Scientist: The target is an SCP-like protein from Streptomyces, possibly a single domain of it.

Target sequence: MTVTATAGTATATGATTTGSVAPAARPPEIGGFLTIVNKARADVGVPPARPGRVPRRARPALGGRVRVADCEPIHSNSRYGENLAKGSNPRYSLADAARLWLDETDVYDRPSNACVNDRECLHHTQVVGRTSTRVGAAGARCRNGWTYVVANFDPPGNWLGRRPY

Starting minibinder: QGFVSLQQIQALARLYRRVKRAKEIVKKAGPDKVTLKLEGGEGISLNATFDGPPKKIVKKLKKILKKMKKKIKKMEKQQKKQQKEAE

Computed backbone of the complex, before any changes:
């Protein structure tokens, strides 16, 4: 008899879009990211977040750079609230990551302040978290062709026992 | 010392509940050999495979669950401290 127990991921994993857009000719990627974040915040009555520090991609890991090379997301030990994402599309954008995190909107139940059905919703609650006033985001290409995205929220959201909005 | 995120706490809590459910399934298995695979996911260093009699696997899972619960409580306490410091 085989029994498997798996933790939910701390990282949202996005599907690759079939349409491609050349990144070099687009508006700054952070602007599209902030537009999506701030629409979601407005929808729940939270003030817009302002641009914050751009995250660094270097992280300690077993064997140093190996985690970045295989796109395995590792939360940093920074003072920020942190959202992570990866996508298989080499042009996976900061905006794509924001959309993926906000797909969790329906998983969050505000009356109970909980994620329903043992699903993850804390990427969404971080995006719309009232305590966070600044957000910076960056992406990097992994050796396996995937794109890795980090967003840092300052001050952090997702405080135990507190609602995001 | 970095921010103890609720994301990390809840990821570990979800794994705790899933391991607890797996323990109950293994407890109800017959005397035959059982294979149990645990996967922690990102941010959780728990990837293990257990093979053997159900009673021995359950004993190992009880030890893992105890360590996980202790870690969850420690993380919650630390974040509550960080909340007070942030106010």
């Amino acid at each position: 008899m085989t029994v498997t127990a798996t933790a939910g991921t701390a990282t949202a994993t996005g599907a690759t879009t079939t349409g491609s857009v050349a990144p070099a000719a687009r508006p700054p990627e952070i602007g599209g990211f902030l537009t999506i974040v701030n629409k979601a915040r407005a929808d729940v009555g939270v003030p817009p977040a302002r641009p914050g520090r751009v995250p660094r991609r270097a992280r300690p890991a077993l064997g140093g750079r190996v985690r970045v090379a295989d796109c395995e997301p590792i939360h940093s030990n920074s003072r920020y609230g942190e959202n992570l994402a990866k996508g298989s599309n080499p042009r996976y954008s900061l905006a794509d990551a924001a959309r993926l995190w906000l797909d969790e909107t329906d998983v969050y139940d505000r009356p109970s302040n909980a994620c329903v059905n043992d699903r993850e919703c804390l990427h969404h609650t971080q995006v719309v978290g009232r305590t966070s006033t600044r957000v910076g985001a960056a992406g990097a290409r992994c050796r396996n062709g995937w794109t890795y995205v980090v967003a840092n929220f300052d001050p952090p959201g997702n405080w135990l026992g507190r609602r995001p909005y | 010392q970095g921010f103890v995120s609720l994301q990390q706490i809840q990821a570990l809590a979800r794994l705790y509940r899933r391991v607890k459910r797996a323990k109950e399934i293994v407890k109800k298995a017959g005397p035959d050999k059982v294979t149990l695979k645990l996967e922690g996911g990102e941010g959780i260093s728990l990837n293990a495979t257990f093979d053997g009699p159900p009673k021995k696997i359950v004993k190992k899972l009880k030890k893992i669950l105890k360590k996980m619960k202790k870690k969850i409580k420690k993380m919650e306490k630390q974040q509550k401290k960080q909340q007070k410091e942030a106010e």

Colleague: All the structures and outcomes we discuss are predicted by a model, not measured in an experiment.

Scientist: What does K to P at position 80 do? This lysine, in the binder's second helix, rests against target L160.

Colleague: The variant is predicted to bind far more weakly, and the model cannot place it reliably on the target. Proline lacks a backbone NH and probably disrupts the helix. The starting sequence remains the working design.

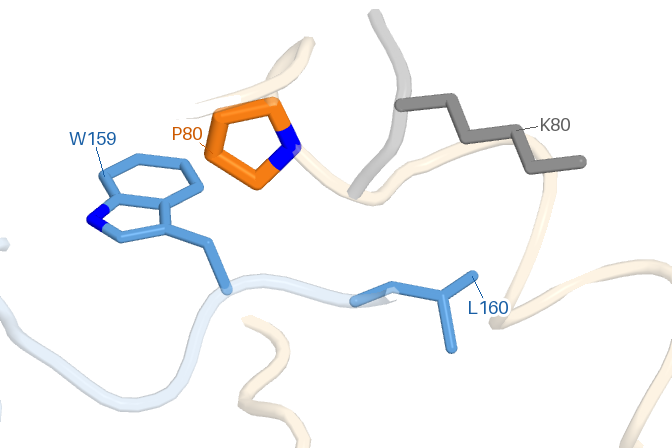
K to P at binder position 80, overlaid on the earlier pose near target W159 and L160, with the old side chain gray, the new one orange and target residues blue. Only one of the repeated predictions is pictured each time, with dashes for its possible hydrogen bonds; some don't hold up in repeat predictions, and the text doesn't count them.

Scientist: And E to Y at position 39? In the binder's first strand, E39 forms backbone hydrogen bonds with target A5 and A7.

Colleague: Predicted binding is unchanged, so E39 stays. Tyrosine lies against target T4 and T6 and keeps the bond to A5, but not A7. Backbone pairing may care little about this side chain.

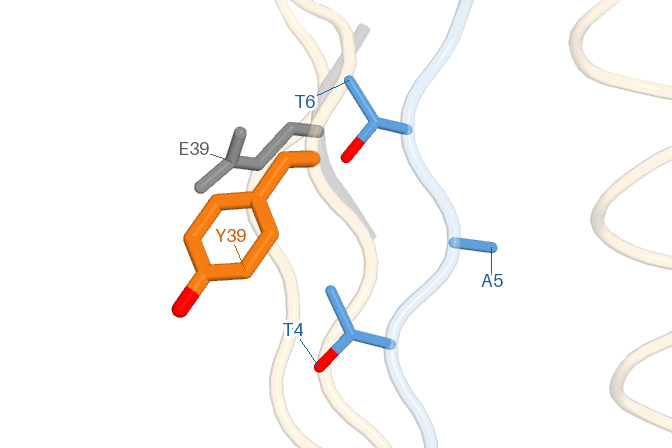
E to Y at binder position 39, with target T4, A5 and T6.

Scientist: Binder loop residue E42 hydrogen-bonds to target T11. What about E to T at position 42?

Colleague: Predicted affinity holds steady, and the substitution is set aside. Threonine contacts and hydrogen-bonds to target E72 instead, apparently an even trade.

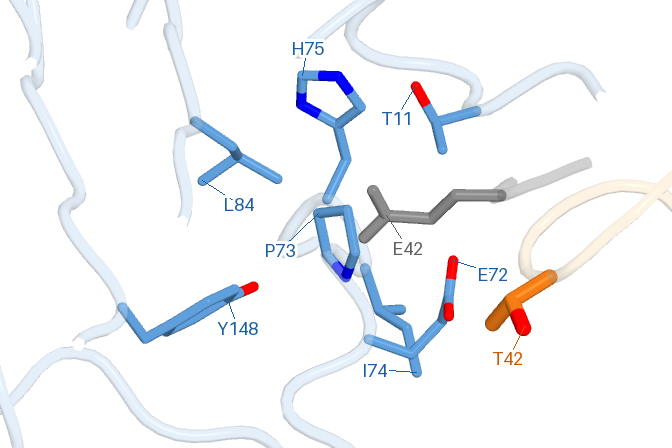
E to T at binder position 42, with target residues including T11, E72 and H75.

Scientist: I25, in the binder's first helix, leans on target M1. How does I to M at position 25 fare?

Colleague: About the same, by the model, so isoleucine stays. Methionine only grazes target M1, suggesting that this contact at the chain's tip matters little.

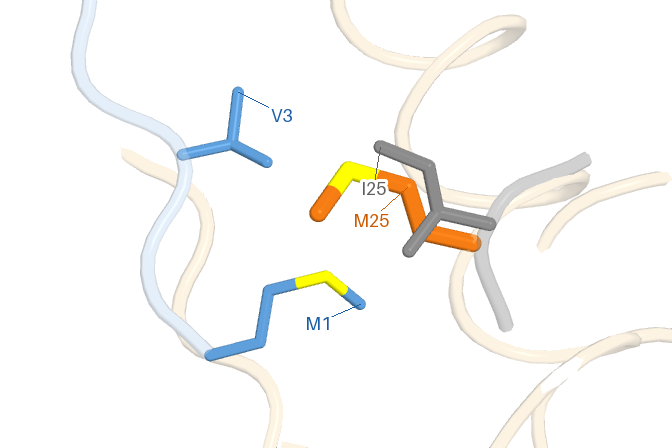
I to M at binder position 25, with target M1 and V3.

Scientist: In that same helix, Q8 just brushes target H75. What happens with Q to E at position 8?

Colleague: Predicted binding is improved, and this becomes the working design. Glutamate settles against target H75, while binder R18 and I25 lose contact with target T6 and M1. A carboxylate may suit the histidine, especially if the ring carries some positive charge, although no salt bridge is modelled.

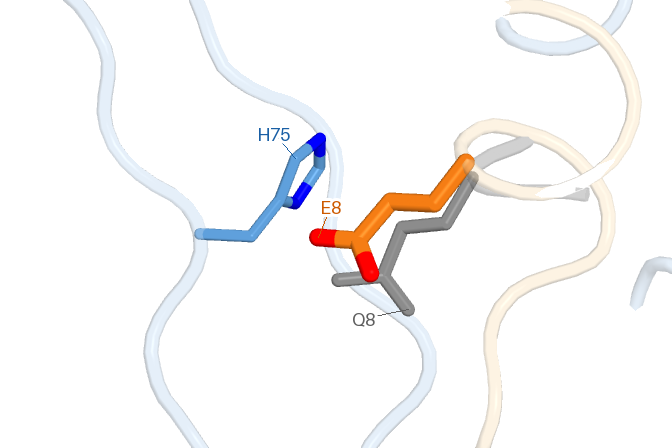
Q to E at binder position 8, with target H75.

Scientist: Nearby, binder Q10 sits against target L122. What about Q to L at position 10?

Colleague: There is no real change in predicted affinity, so we leave it out. Leucine also meets target L122, and the binder repositions. Its E42 gains hydrogen bonds to target H75 and H123 but approaches the negative E120, while its Q7 loses a bond to the L122 backbone. These effects may cancel.

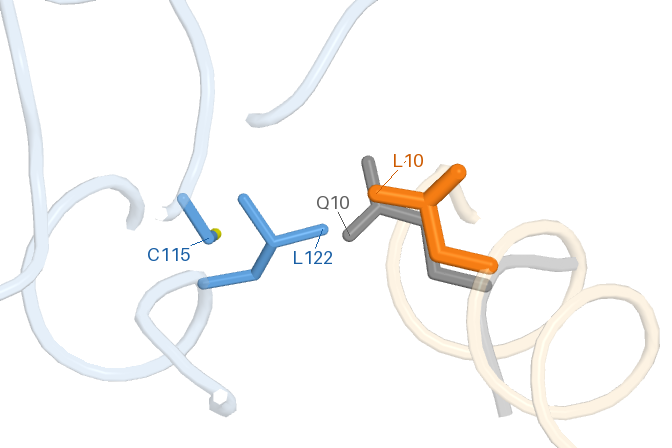
Q to L at binder position 10, with target C115 and L122.

Scientist: And Q to N at position 10, shortening the side chain that meets target L122?

Colleague: That variant is predicted to bind more tightly and becomes the working design. Asparagine keeps the contact as the binder shifts. Binder R14 now hydrogen-bonds to the backbone of target D118 and R119, and binder E42 to target H75. Leucine also brought the H75 bond, so the likelier explanation is that a short amide lets R14 sit better.

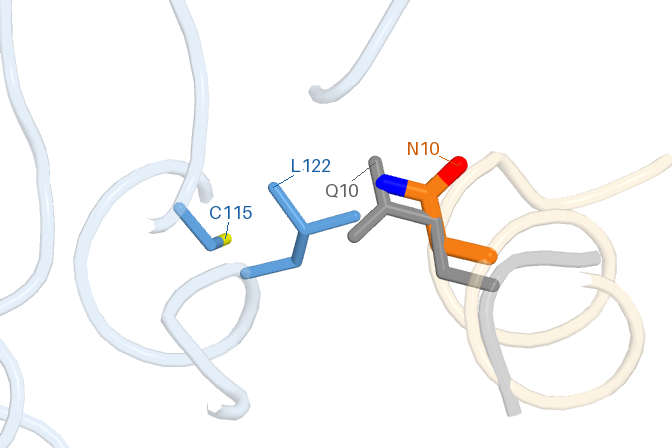
Q to N at binder position 10, with target C115 and L122.

Scientist: In the working design, binder E39 only skims target A7 and T9. What does E to D at position 39 give?

Colleague: Predicted binding stays level, and we keep glutamate. Aspartate is similarly marginal, near target A7 and G8. As with tyrosine, the side chain here seems unimportant.

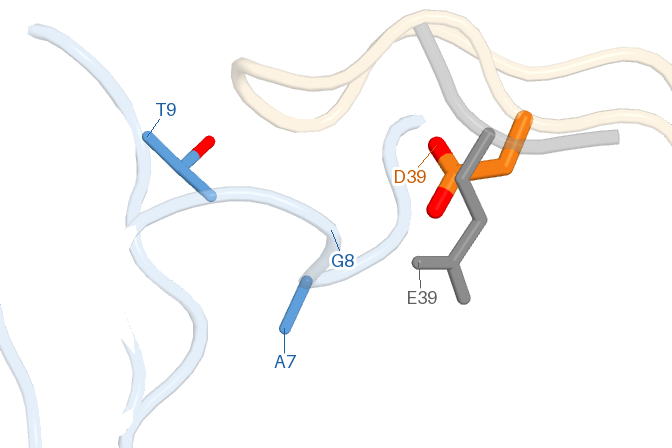
E to D at binder position 39, with target A7, G8 and T9.

Scientist: Its strand neighbor L38 lightly contacts target A5. How about L to W at position 38?

Colleague: It is no more or less likely to bind, by the model, so L38 stays. Tryptophan lies against target A5, and binder K37 pairs with that residue's backbone. However, binder R14 loses its bonds to the target backbone, and binder R18 its salt bridge to target D118. Gains at one site may offset losses at the other.

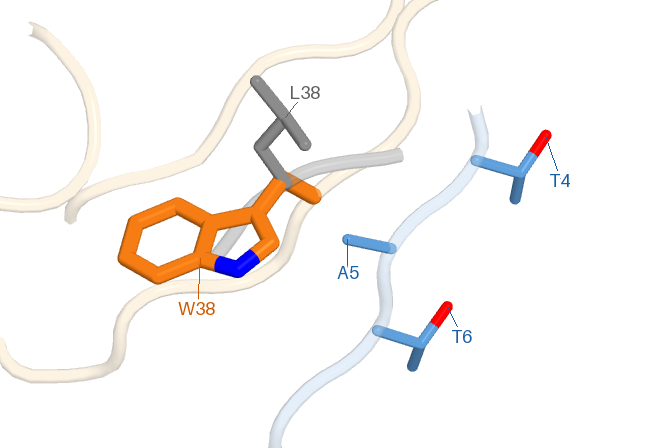
L to W at binder position 38, with target T4, A5 and T6.

Scientist: What about E to L at position 42 together with E to H at position 87? Binder E42 now hydrogen-bonds to target H75 and H123, close to E120, and the binder's terminal E87 forms a salt bridge with target R162.

Colleague: Predicted affinity decreases, and neither is kept. Leucine gives up the histidine bonds and rests on target T11, while H87 makes a hydrogen bond to R162 in place of the salt bridge. Binder R14 also loses its bonds to the target backbone. The lost polar contacts could explain the drop, but we cannot assign it to either substitution.

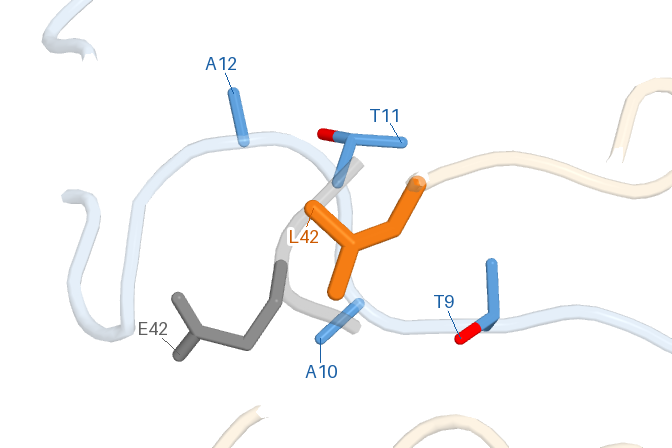
E to L at binder position 42, with the earlier binder overlaid on the new pose near target T9, A10, T11 and A12.

Scientist: F3, in the binder's opening loop, pairs with the backbone of target S78 and nestles against R79, P156 and W159. What does F to L at position 3 do?

Colleague: It leaves predicted binding unchanged, and F3 stays. Leucine preserves all of those contacts except R79, so a hydrophobic side chain without a ring seems sufficient.

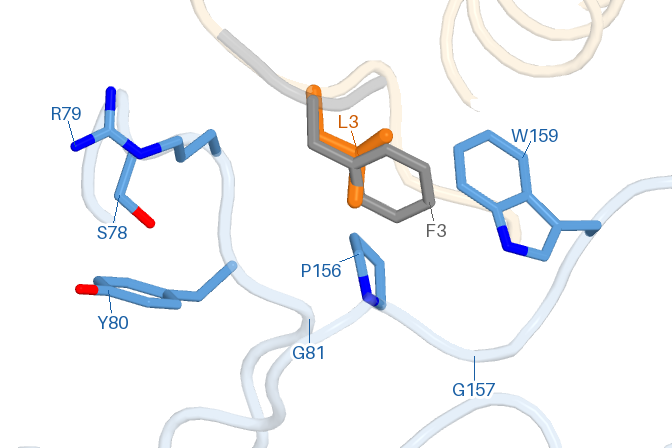
F to L at binder position 3, with target residues including S78, R79, P156 and W159.

Scientist: In the binder's first helix, R18 forms a salt bridge with target D118 and hydrogen-bonds to its backbone. And with R to V at position 18?

Colleague: The variant is predicted to bind more weakly, so arginine stays. Valine touches target A5, T6 and A7 instead. Binder R14 loses its bonds to the target backbone, and binder E42 its bond to target H75. New contacts with the target's N-terminal stretch apparently cannot replace this polar network.

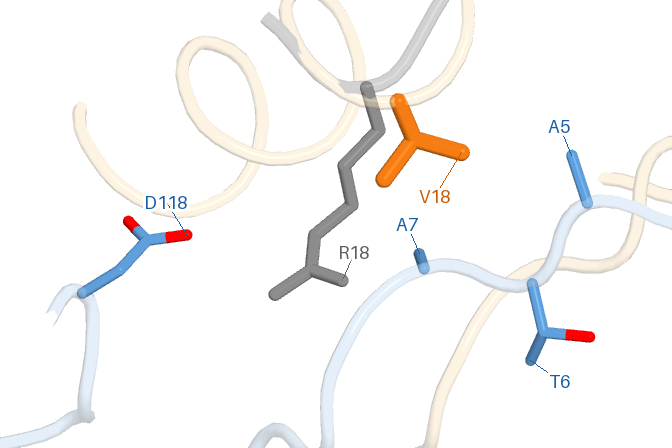
R to V at binder position 18, with target A5, T6, A7 and D118.

Scientist: Binder K37, in the first strand, currently has no lasting contact with the target. What about K to R at position 37?

Colleague: Predicted affinity is much the same, and lysine stays. Arginine finds no consistent partner either, which probably explains the indifference.

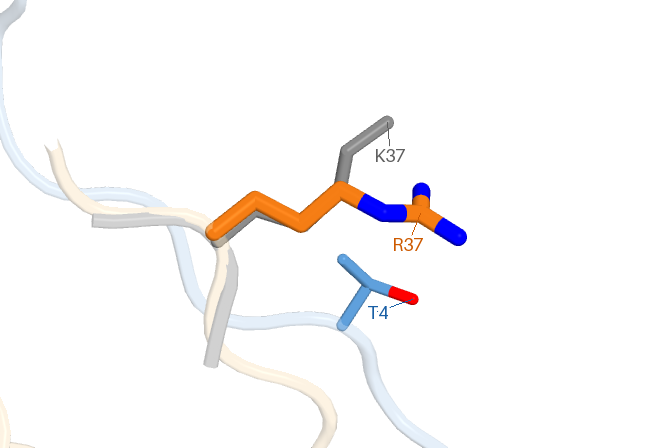
K to R at binder position 37, with target T4.

Scientist: In the binder's second helix, Q79 hydrogen-bonds to the backbone of target N158 and L160 and lies against W159. How does Q to R at position 79 fare?

Colleague: The model predicts similar binding, so we keep glutamine. Arginine retains the N158 bond and leans on L160, giving up the L160 bond and the W159 contact. New bonds elsewhere, such as binder Q7 to target H75, may compensate.

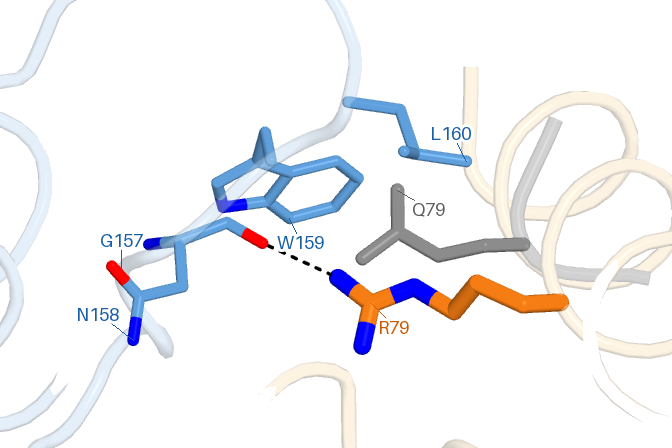
Q to R at binder position 79, with target G157, N158, W159 and L160.

Scientist: One turn along, binder Q83 contacts target W159 and R162 and hydrogen-bonds to the L160 backbone. What about Q to K at position 83?

Colleague: Predicted binding is reduced, and Q83 stays. Lysine preserves the W159 contact and the L160 bond but brings a positive charge beside target R162, so repulsion is the likely cause. Binder R14 also loses its bond to target R119.

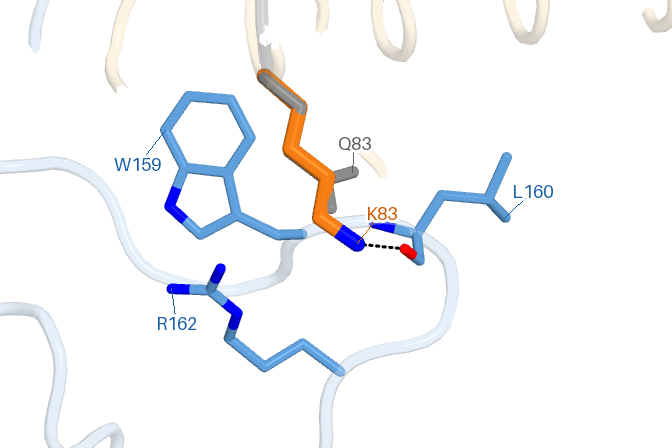
Q to K at binder position 83, with target W159, L160 and R162.

Scientist: What about S to I at position 5 together with V to L at position 34? Binder S5, in the opening loop, has no persistent target contact, and binder V34, in the first strand, grazes target V3.

Colleague: Predicted affinity increases, and both enter the working design. Isoleucine rests against target H75, L34 makes no lasting target contact, and binder Q7 gains a hydrogen bond to target N158. Covering the histidine ring with a nonpolar side chain is a plausible reason, but neither substitution appears alone, so the credit is uncertain.

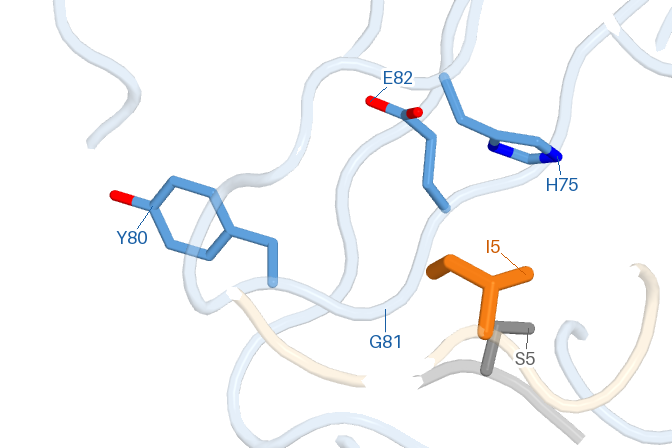
S to I at binder position 5, with target H75, Y80, G81 and E82.

Scientist: Which design comes out best overall?

Colleague: That one, carrying I5, E8, N10 and L34. It is predicted to bind far more tightly than the starting design, and the model is confident in its interface.

Final sequence: QGFVILQEINALARLYRRVKRAKEIVKKAGPDKLTLKLEGGEGISLNATFDGPPKKIVKKLKKILKKMKKKIKKMEKQQKKQQKEAE

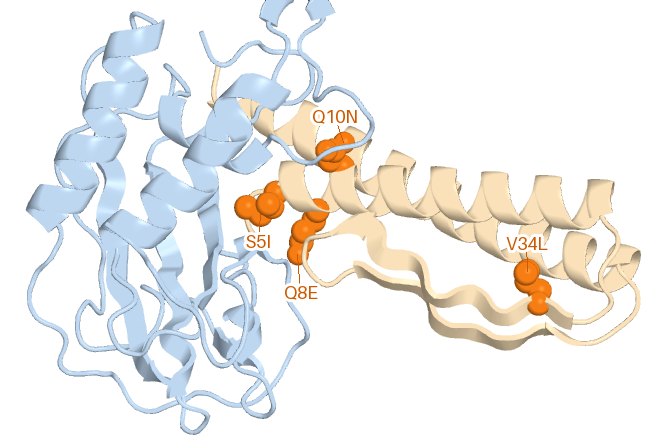
The final complex, with the target pale blue, the binder pale orange and side chains that differ from the start as orange spheres.

Scientist: So what does this target want from a binder?

Colleague: The predictions favor a hydrophobic side chain, F or L, at binder position 3, against target P156 and W159, with binder L6 meeting target L122 and L160. Around target H75, they favor glutamate at binder position 8 and possibly isoleucine at 5, with binder E42 supplying a hydrogen bond. Binder Q7 bonds to target E82, N83 and N158, and the short amide at binder position 10 does better than glutamine or leucine beside target L122.

The target's acidic D118 and E120 suit the binder's arginines at 14, 17 and 18. Along target N158 to R162, the predictions favor an intact helix with hydrogen-bond donors at binder positions 79 and 83, while binder E87 pairs with R162.

They argue against proline at binder position 80, a positive charge at 83, valine in place of R18, and replacing the glutamates at 42 and 87 together. Substitutions aimed only at the target's N-terminal stretch bring no predicted gain.